The starting design was a 92-residue minibinder that lay edge to edge with a strand of its target, a bacterial toluene monooxygenase protein. All structures and binding changes described here are a computer model's predictions, not experimental observations.

Target sequence: MMSEEVAGVYDRVGPVLQAGTVTNAIIAAIKDLNKDVMVVDRGAYVRVLVPQCCVVTRSAIEKHLGRPFRFPGELETVMSAFKGSLQLNQEDAAWRFAVRTRKSG

Starting binder sequence: DSFSITIEFKGYTVRISVIASRKRLTINIEIYNKNGELVEEHTIILRKGQYEFEYEFELDGGIVVSEIVADIVDEDGNRHVIRFFIAIKEKQ

Predicted structure:
């Protein structure tokens, strides 16, 4: 069923992650750090969506995983795709709604 | 260097299938509505040795897609841009 709200401006962003224990910890970390987290489970992979900006940190993942987490390497290993623009460093990741780039005047 | 991208629509579901060479590919997909506004942006990462990837998502039902742009960059920096011009008619 279609939602009539926000038609034409759908700004949810976030990663697509392979199902597994690491992904479960990442999802939990995202839920800790973001509001209105939507999780769409497709069996082999899980889509995670947050309005406008989705953020996750190494420390939040480690809290849920219970071990050191190689960031960003282990995130990149399980992330098969993402929606939005990704800003990634050694401590955190952020997926942001992309600015429109296709203007010809 | 050889790869294939297929984009299929079933109602509001978009299915993207990628068959690629043995190189790592980063595929940026931009979806524009009839007014030229960016309504969806996805990036697919196909790893070296991964020869297939299928990816599915739902469009908001109010979106009328006019153009999809696939911008593909391999691990060597080679770039390909593919444009798909389409329209999804409103529901009846």
């Amino acid at each position: 069923m279609m939602s009539e709200e926000v038609a034409g401006v759908y700004d949810r962003v976030g990663p697509v992650l392979q199902a597994g224990t690491v992904t479960n910890a990442i999802i939990a970390a995202i839920k800790d750090l973001n509001k209105d987290v939507m999780v769409v489970d497709r069996g082999a992979y899980v889509r995670v969506l947050v309005p406008q900006c989705c953020v996750v940190t190494r420390s939040a993942i480690e809290k849920h995983l219970g071990r050191p987490f190689r960031f960003p390497g282990e995130l990149e290993t399980v992330m098969s795709a993402f929606k939005g623009s990704l800003q990634l460093n050694q401590e955190d990741a952020a997926w942001r709604f992309a600015v429109r780039t296709r203007k010809s005047g | 260097d050889s790869f294939s991208i297929t984009i299929e629509f079933k109602g509001y579901t978009v299915r993207i299938s990628v068959i690629a060479s043995r190189k790592r590919l980063t595929i940026n997909i931009e979806i524009y509505n009839k007014n030229g506004e960016l309504v969806e942006e996805h990036t697919i990462i196909l790893r070296k040795g991964q020869y297939e990837f299928e990816y599915e998502f739902e469009l908001d039902g109010g979106i009328v897609v006019s153009e999809i742009v696939a911008d593909i960059v391999d691990e060597d920096g080679n770039r390909h841009v593919i444009r798909f011009f389409i329209a999804i008619k409103e529901k009846q």

Glu41, Thr43 and Ile45, on the binder's fourth strand, made backbone hydrogen bonds with target Gly84, Phe82 and Ser80. On one side of this pairing, the binder's fifth strand met target Arg42, Arg47 and Ala81. On the other, binder Tyr32 and Leu38 rested against the target loop running from Phe97 to Arg102.

The first round tried Asp60Tyr, at a binder loop residue that only grazed target Tyr10. Predicted binding was unchanged. The new ring packed against target Val9 and Tyr10, and binder Glu30 and Glu41 formed salt bridges with target Arg100, but these additions brought no net benefit. The starting design remained the incumbent, the best design so far and the basis for the next swap.

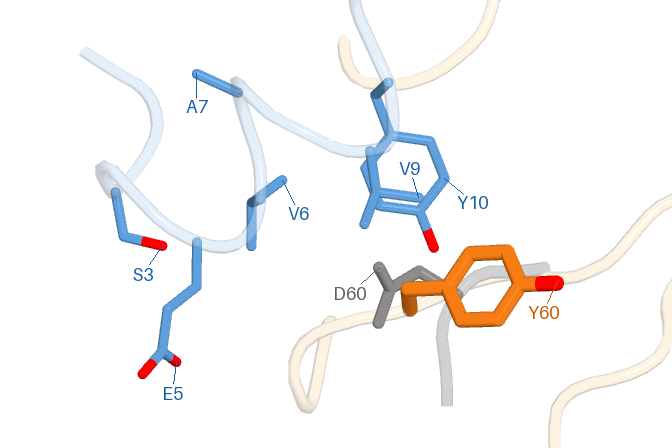
Asp60Tyr near target Val9 and Tyr10, with the old side chain in gray, the new one in orange and target residues in blue. Here and below, any dashes link polar atoms that lie close in one sampled model; some don't hold up in repeat predictions, and the text doesn't count them.

Glu56Leu replaced a fifth-strand acid that formed a salt bridge with target Arg42. The variant ranked level with the incumbent. Leucine gave up the bridge and only brushed target Tyr45 and Arg47, so that charge pair seemed dispensable in this design.

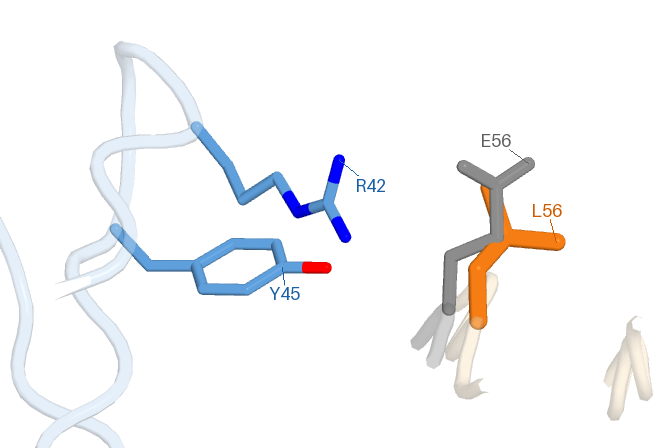
Glu56Leu beside target Arg42 and Tyr45.

Glu58Trp altered the binder's other salt-bridge partner for target Arg42. Again, predicted binding held steady. The large indole made only glancing contact with target Ala7 and Gly8. Perhaps either of the binder's neighboring glutamates was enough to serve the arginine.

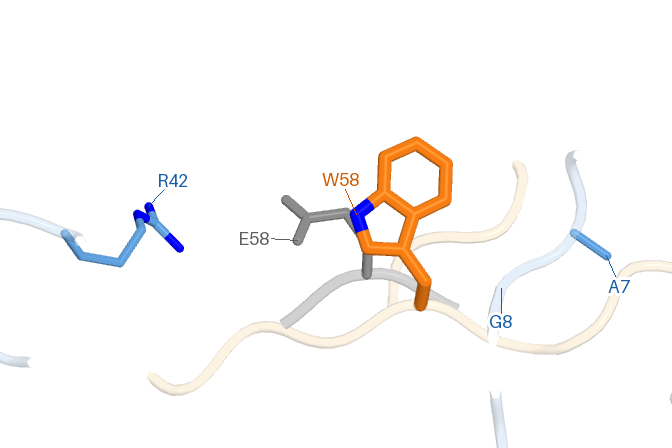
Glu58Trp with target Ala7, Gly8 and Arg42.

On the binder's seventh strand, Arg83His replaced a positive charge lying close to target Arg102. The swap was expected neither to help nor to hurt. Histidine ended the like-charge pairing and scarcely reached target Gly105, suggesting that any repulsion had cost little.

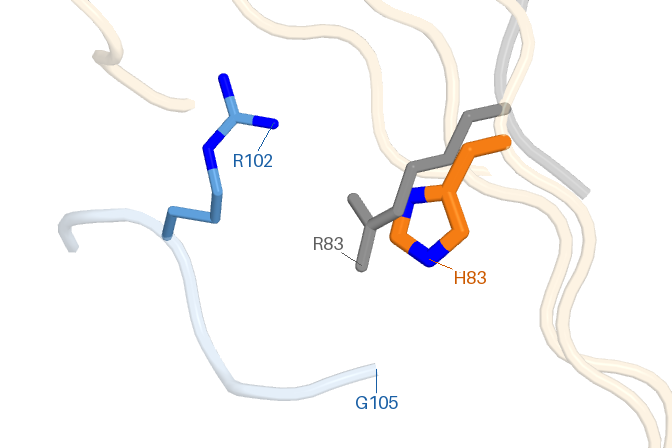
Arg83His near target Arg102 and Gly105.

Tyr32Glu put an acid where a third-strand ring of the binder had packed against target Arg102. The ranking hardly moved. Glutamate kept the packing and added a salt bridge to the arginine, whose attraction may have been offset by the cost of drawing charged groups out of water.

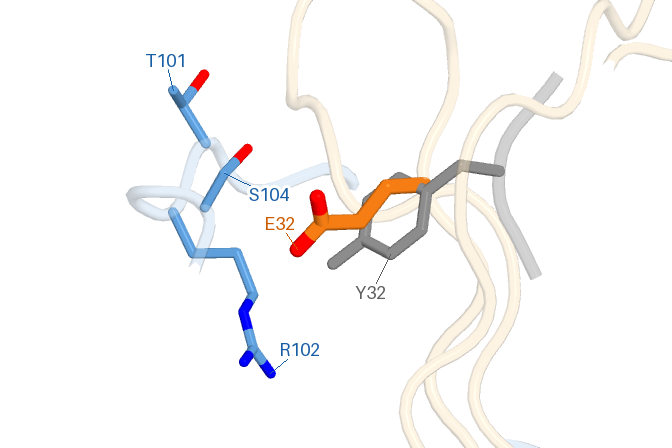
Tyr32Glu beside target Thr101, Arg102 and Ser104.

Glu56Asp shortened the binder acid paired with target Arg42 by one methylene. Predicted binding stayed about the same. Aspartate still reached the arginine, and the residue also made a backbone hydrogen bond with target Arg47, so the shorter chain appeared to be an adequate substitute here.

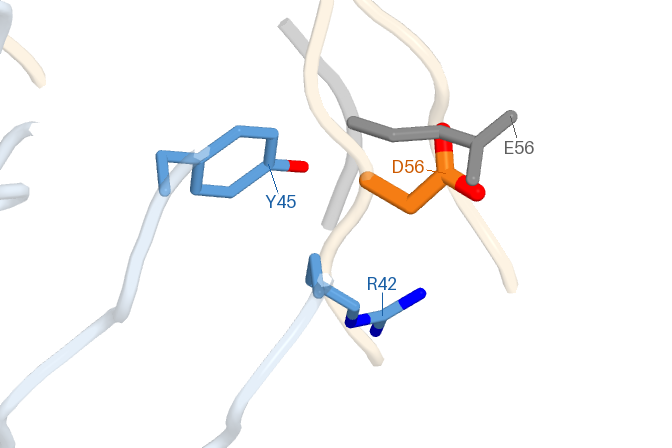
Glu56Asp with target Arg42 and Tyr45.

Tyr12Phe removed the hydroxyl from a binder loop residue that had no lasting contact with the target. It ranked alongside the incumbent. Phenylalanine also stayed clear of the target, and new salt bridges from binder Glu30 and Glu67 to target Arg100 and Arg102 made no evident difference.

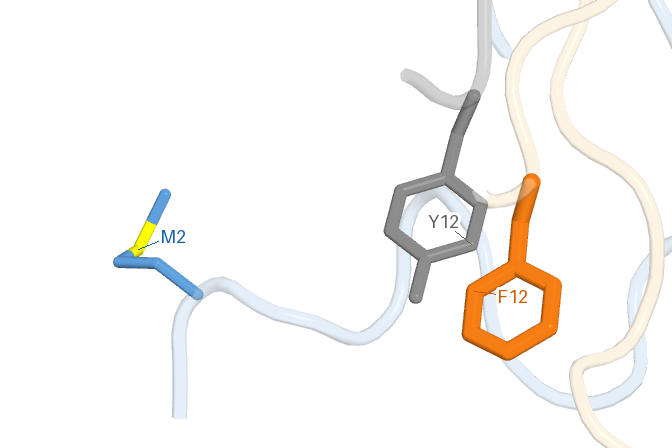
Tyr12Phe with target Met2.

Leu38Phe enlarged a binder loop residue that packed against target Ala98 and Arg100. This swap was predicted to strengthen binding greatly, and the variant became the incumbent. The ring lay against target Phe97, Val99 and Arg100, while binder Glu40 and Glu41 settled against target Lys83 and Gly84. A broad aromatic face probably covered this partly nonpolar patch better than leucine could. Binder Glu41 also bridged to target Arg100, but that pair had appeared in neutral rounds and was an unlikely source of the gain.

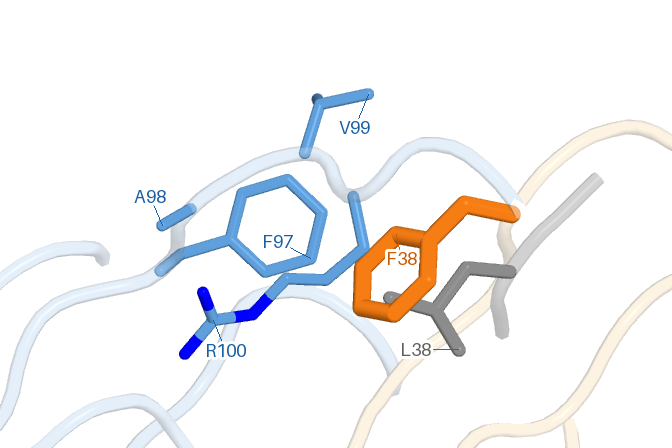
Leu38Phe against target Phe97, Ala98, Val99 and Arg100.

With Phe38 in place, Glu56Asp was tried again at the binder's salt bridge to target Arg42. This time it ranked lower. Aspartate made the backbone hydrogen bond with target Arg47 but no longer held Arg42. The bridge may have mattered more now that binder Glu58 had also stopped pairing with that arginine. A swap tolerated in one design need not be tolerated in a close relative.

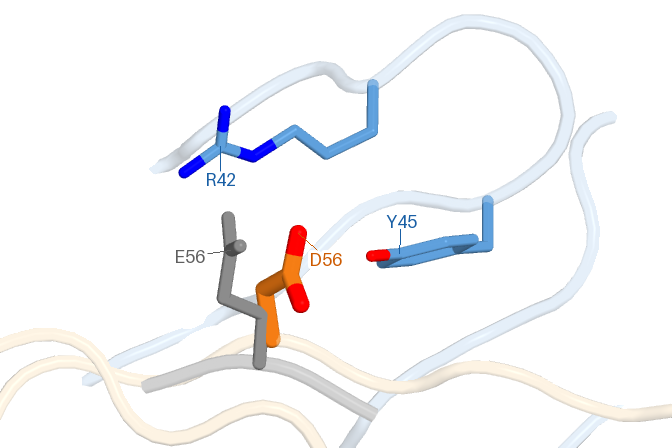
Glu56Asp in the Phe38 design, near target Arg42 and Tyr45.

Asp60Pro returned to the binder loop position that skimmed target Tyr10. Predicted binding was essentially unchanged. Proline packed against target Val9 and Tyr10, as tyrosine had, and extra nonpolar contact at this spot again seemed to offer little. The swap was not kept.

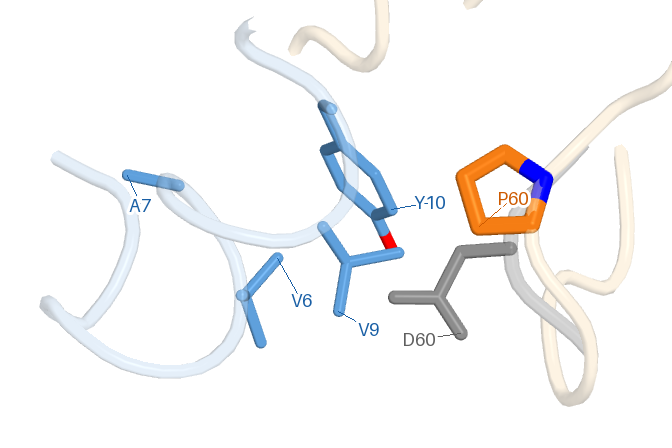
Asp60Pro near target Val6, Ala7, Val9 and Tyr10.

Ile44Gly removed a fourth-strand side chain of the binder that only lightly touched target Ser80 and Ala81. It was predicted to weaken binding severely. The light contact persisted, but binder Arg47 lost its hydrogen bond to the backbone of target Thr77, and binder Phe53 left target Ser80. Isoleucine favors strands whereas glycine is flexible, so the swap probably loosened the structure that positioned these residues.

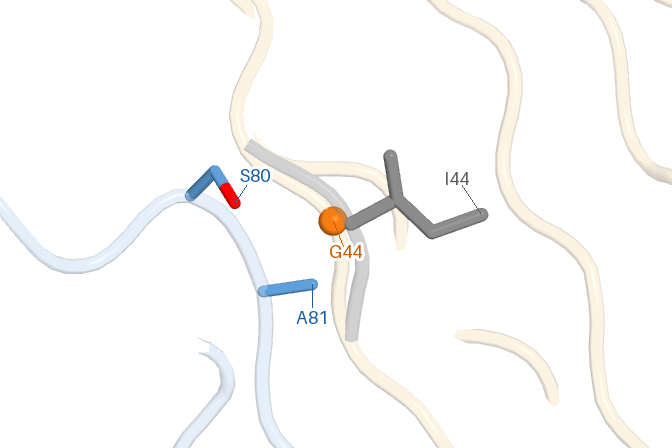
Ile44Gly beside target Ser80 and Ala81.

Next door, Thr43Gly changed a binder residue that both packed against target Phe82 and hydrogen-bonded to its backbone. Predicted binding was reduced. The backbone pairing survived but the packing did not, suggesting that the branched side chain contributed through contact, strand stiffness or both.

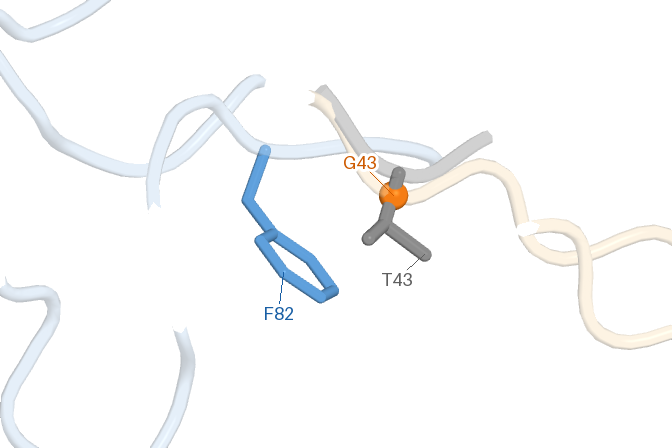
Thr43Gly opposite target Phe82.

Tyr55Phe altered a fifth-strand binder residue that hydrogen-bonded to target Arg47 and packed against both Arg47 and Ala81. The change was expected to hurt. The ring kept its packing, but the hydrogen bond vanished and binder Phe53 lost touch with target Ser80. The hydroxyl had likely helped anchor this side of the interface.

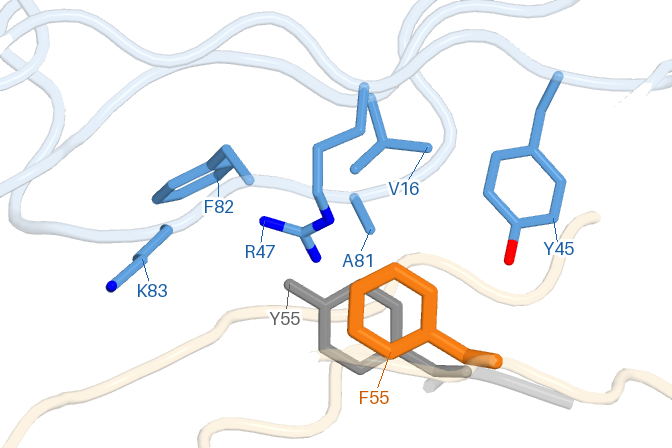
Tyr55Phe among target Val16, Arg47, Ala81 and Phe82.

Phe38Val shrank the binder residue lying across target Phe97, Val99 and Arg100. The variant ranked far lower. Valine packed only against target Arg100, and a new backbone hydrogen bond to that residue did not compensate. Binder Glu40 and Glu41 also lost their packing on target Lys83 and Gly84. Taken with leucine, this suggested that the site rewarded a large, flat side chain more than hydrophobicity alone.

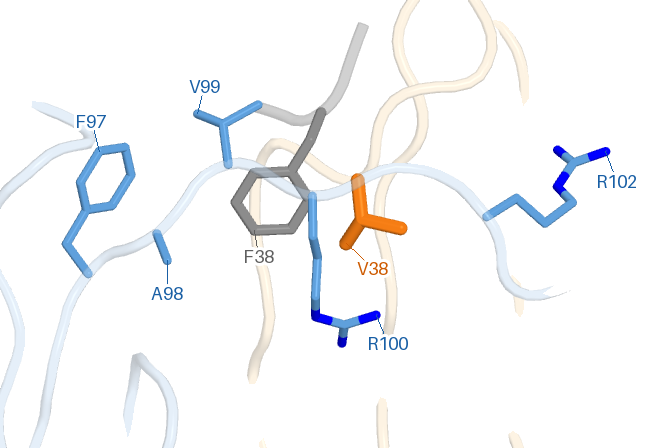
Phe38Val beside the target loop containing Phe97, Val99 and Arg100.

Glu40Leu replaced a fourth-strand acid of the binder that packed against target Lys83 and formed a salt bridge with it. It was predicted to impair binding. Leucine retained the packing and also reached target Tyr10, but could not answer the lysine's charge, which probably accounted for the decline.

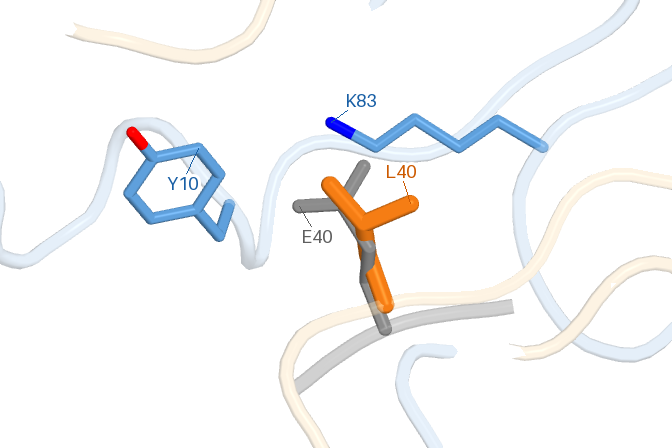
Glu40Leu with target Tyr10 and Lys83.

Leu59Phe enlarged a binder loop residue with no persistent target contact. It ranked lower than the incumbent. Phenylalanine made no lasting contact either, so the interface offered no explanation, though the ring may have fitted poorly within the binder itself.

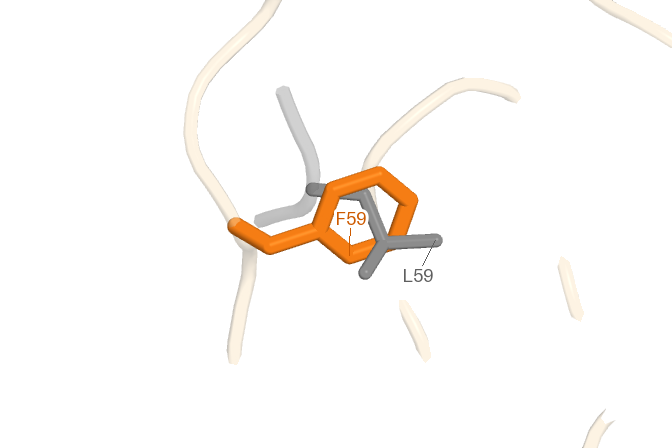
Leu59Phe, with no target residue close enough to be drawn.

Glu41Asp shortened a binder residue that paired with the backbone of target Gly84, packed against Gly84 and Ser85, and formed a salt bridge with target Arg100. Predicted binding fell. Only the salt bridge remained. Aspartate, with less reach and a poorer preference for strands, perhaps could not hold the arginine and maintain the backbone pairing together.

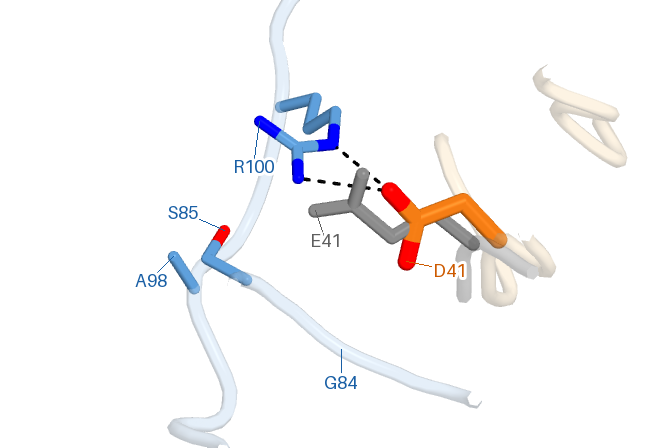
Glu41Asp near target Gly84, Ser85 and Arg100.

Gly61Lys added a side chain at a binder loop position that had no steady hold on the target. Predicted binding was improved, and this variant became the incumbent. Lysine itself formed no stable contact, but neighboring binder Asp60 now packed against target Gly8 and hydrogen-bonded to the backbone of target Val9. The benefit was probably indirect, with the loss of glycine's flexibility favoring a loop shape that presented Asp60 to the target.

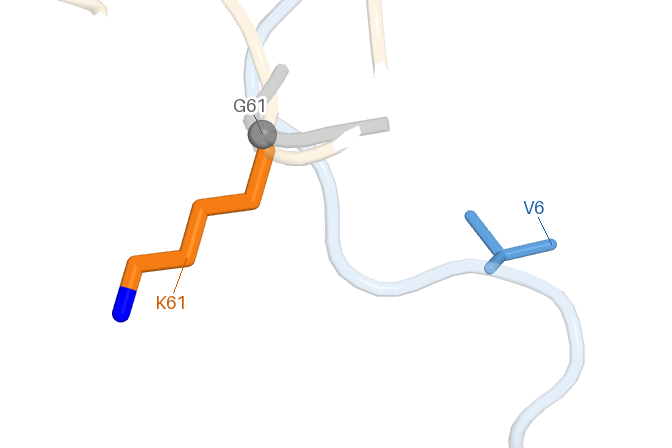
Gly61Lys with target Val6.

Tyr55Phe was then repeated in the design carrying Phe38 and Lys61, where the tyrosine still hydrogen-bonded to target Arg47 and packed against Arg47 and Ala81. It was again predicted to weaken binding. Phenylalanine lost the hydrogen bond and most of the packing, keeping only a faint contact with target Arg47. The hydroxyl thus appeared useful in both designs.

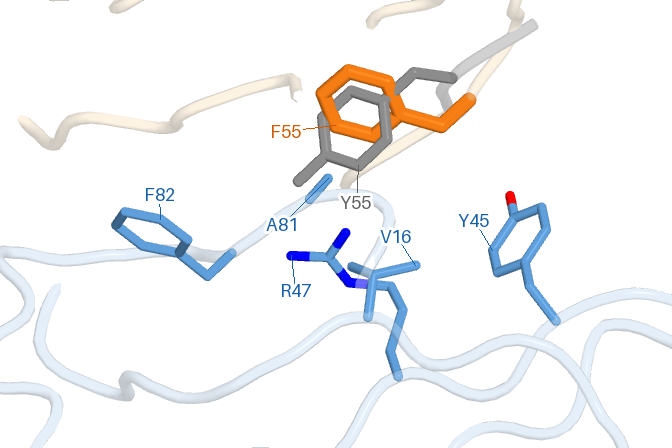
Tyr55Phe in the Lys61 design, near target Val16, Arg47 and Ala81.

The best design overall carried Leu38Phe and Gly61Lys. It ranked far higher than the starting design, and its interface was predicted with confidence.

Final binder sequence: DSFSITIEFKGYTVRISVIASRKRLTINIEIYNKNGEFVEEHTIILRKGQYEFEYEFELDKGIVVSEIVADIVDEDGNRHVIRFFIAIKEKQ

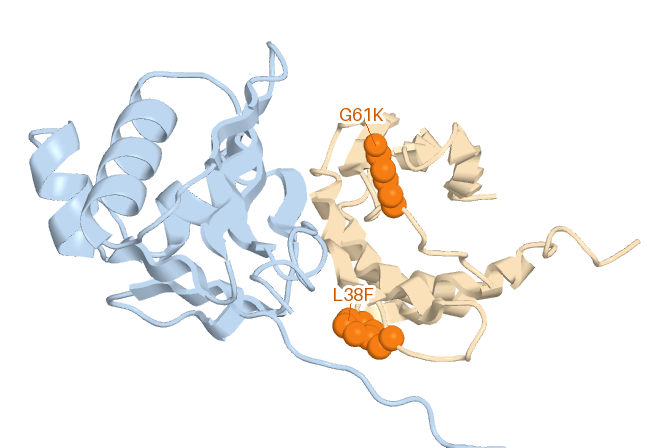
The final complex, with the target in pale blue, the binder in pale orange and the side chains that differ from the start as orange spheres.

For this target, the predictions favored a well-supported binder strand pairing through positions 41, 43 and 45 with target Gly84, Phe82 and Ser80. Branched side chains at binder positions 43 and 44 were preferred to glycine, even where direct contact was slight. Beside that strand, the largest predicted gain came from an aromatic ring at binder position 38, covering target Phe97, Val99 and Arg100.

Among polar contacts, the predictions favored tyrosine at binder position 55 for target Arg47, an acid at 40 for target Lys83, and full-length glutamates at 41 and, once Phe38 was present, at 56 for target Arg42. Lysine was preferred to glycine at binder position 61, apparently helping Asp60 meet the target loop from Gly8 to Tyr10. The changes to avoid were glycine in the pairing strand, a small side chain at 38, loss of the hydroxyl at 55, shortening or neutralizing those acids, and phenylalanine at 59. Extra salt bridges to target Arg100 or Arg102, and nonpolar packing from binder position 60, brought no predicted advantage on their own.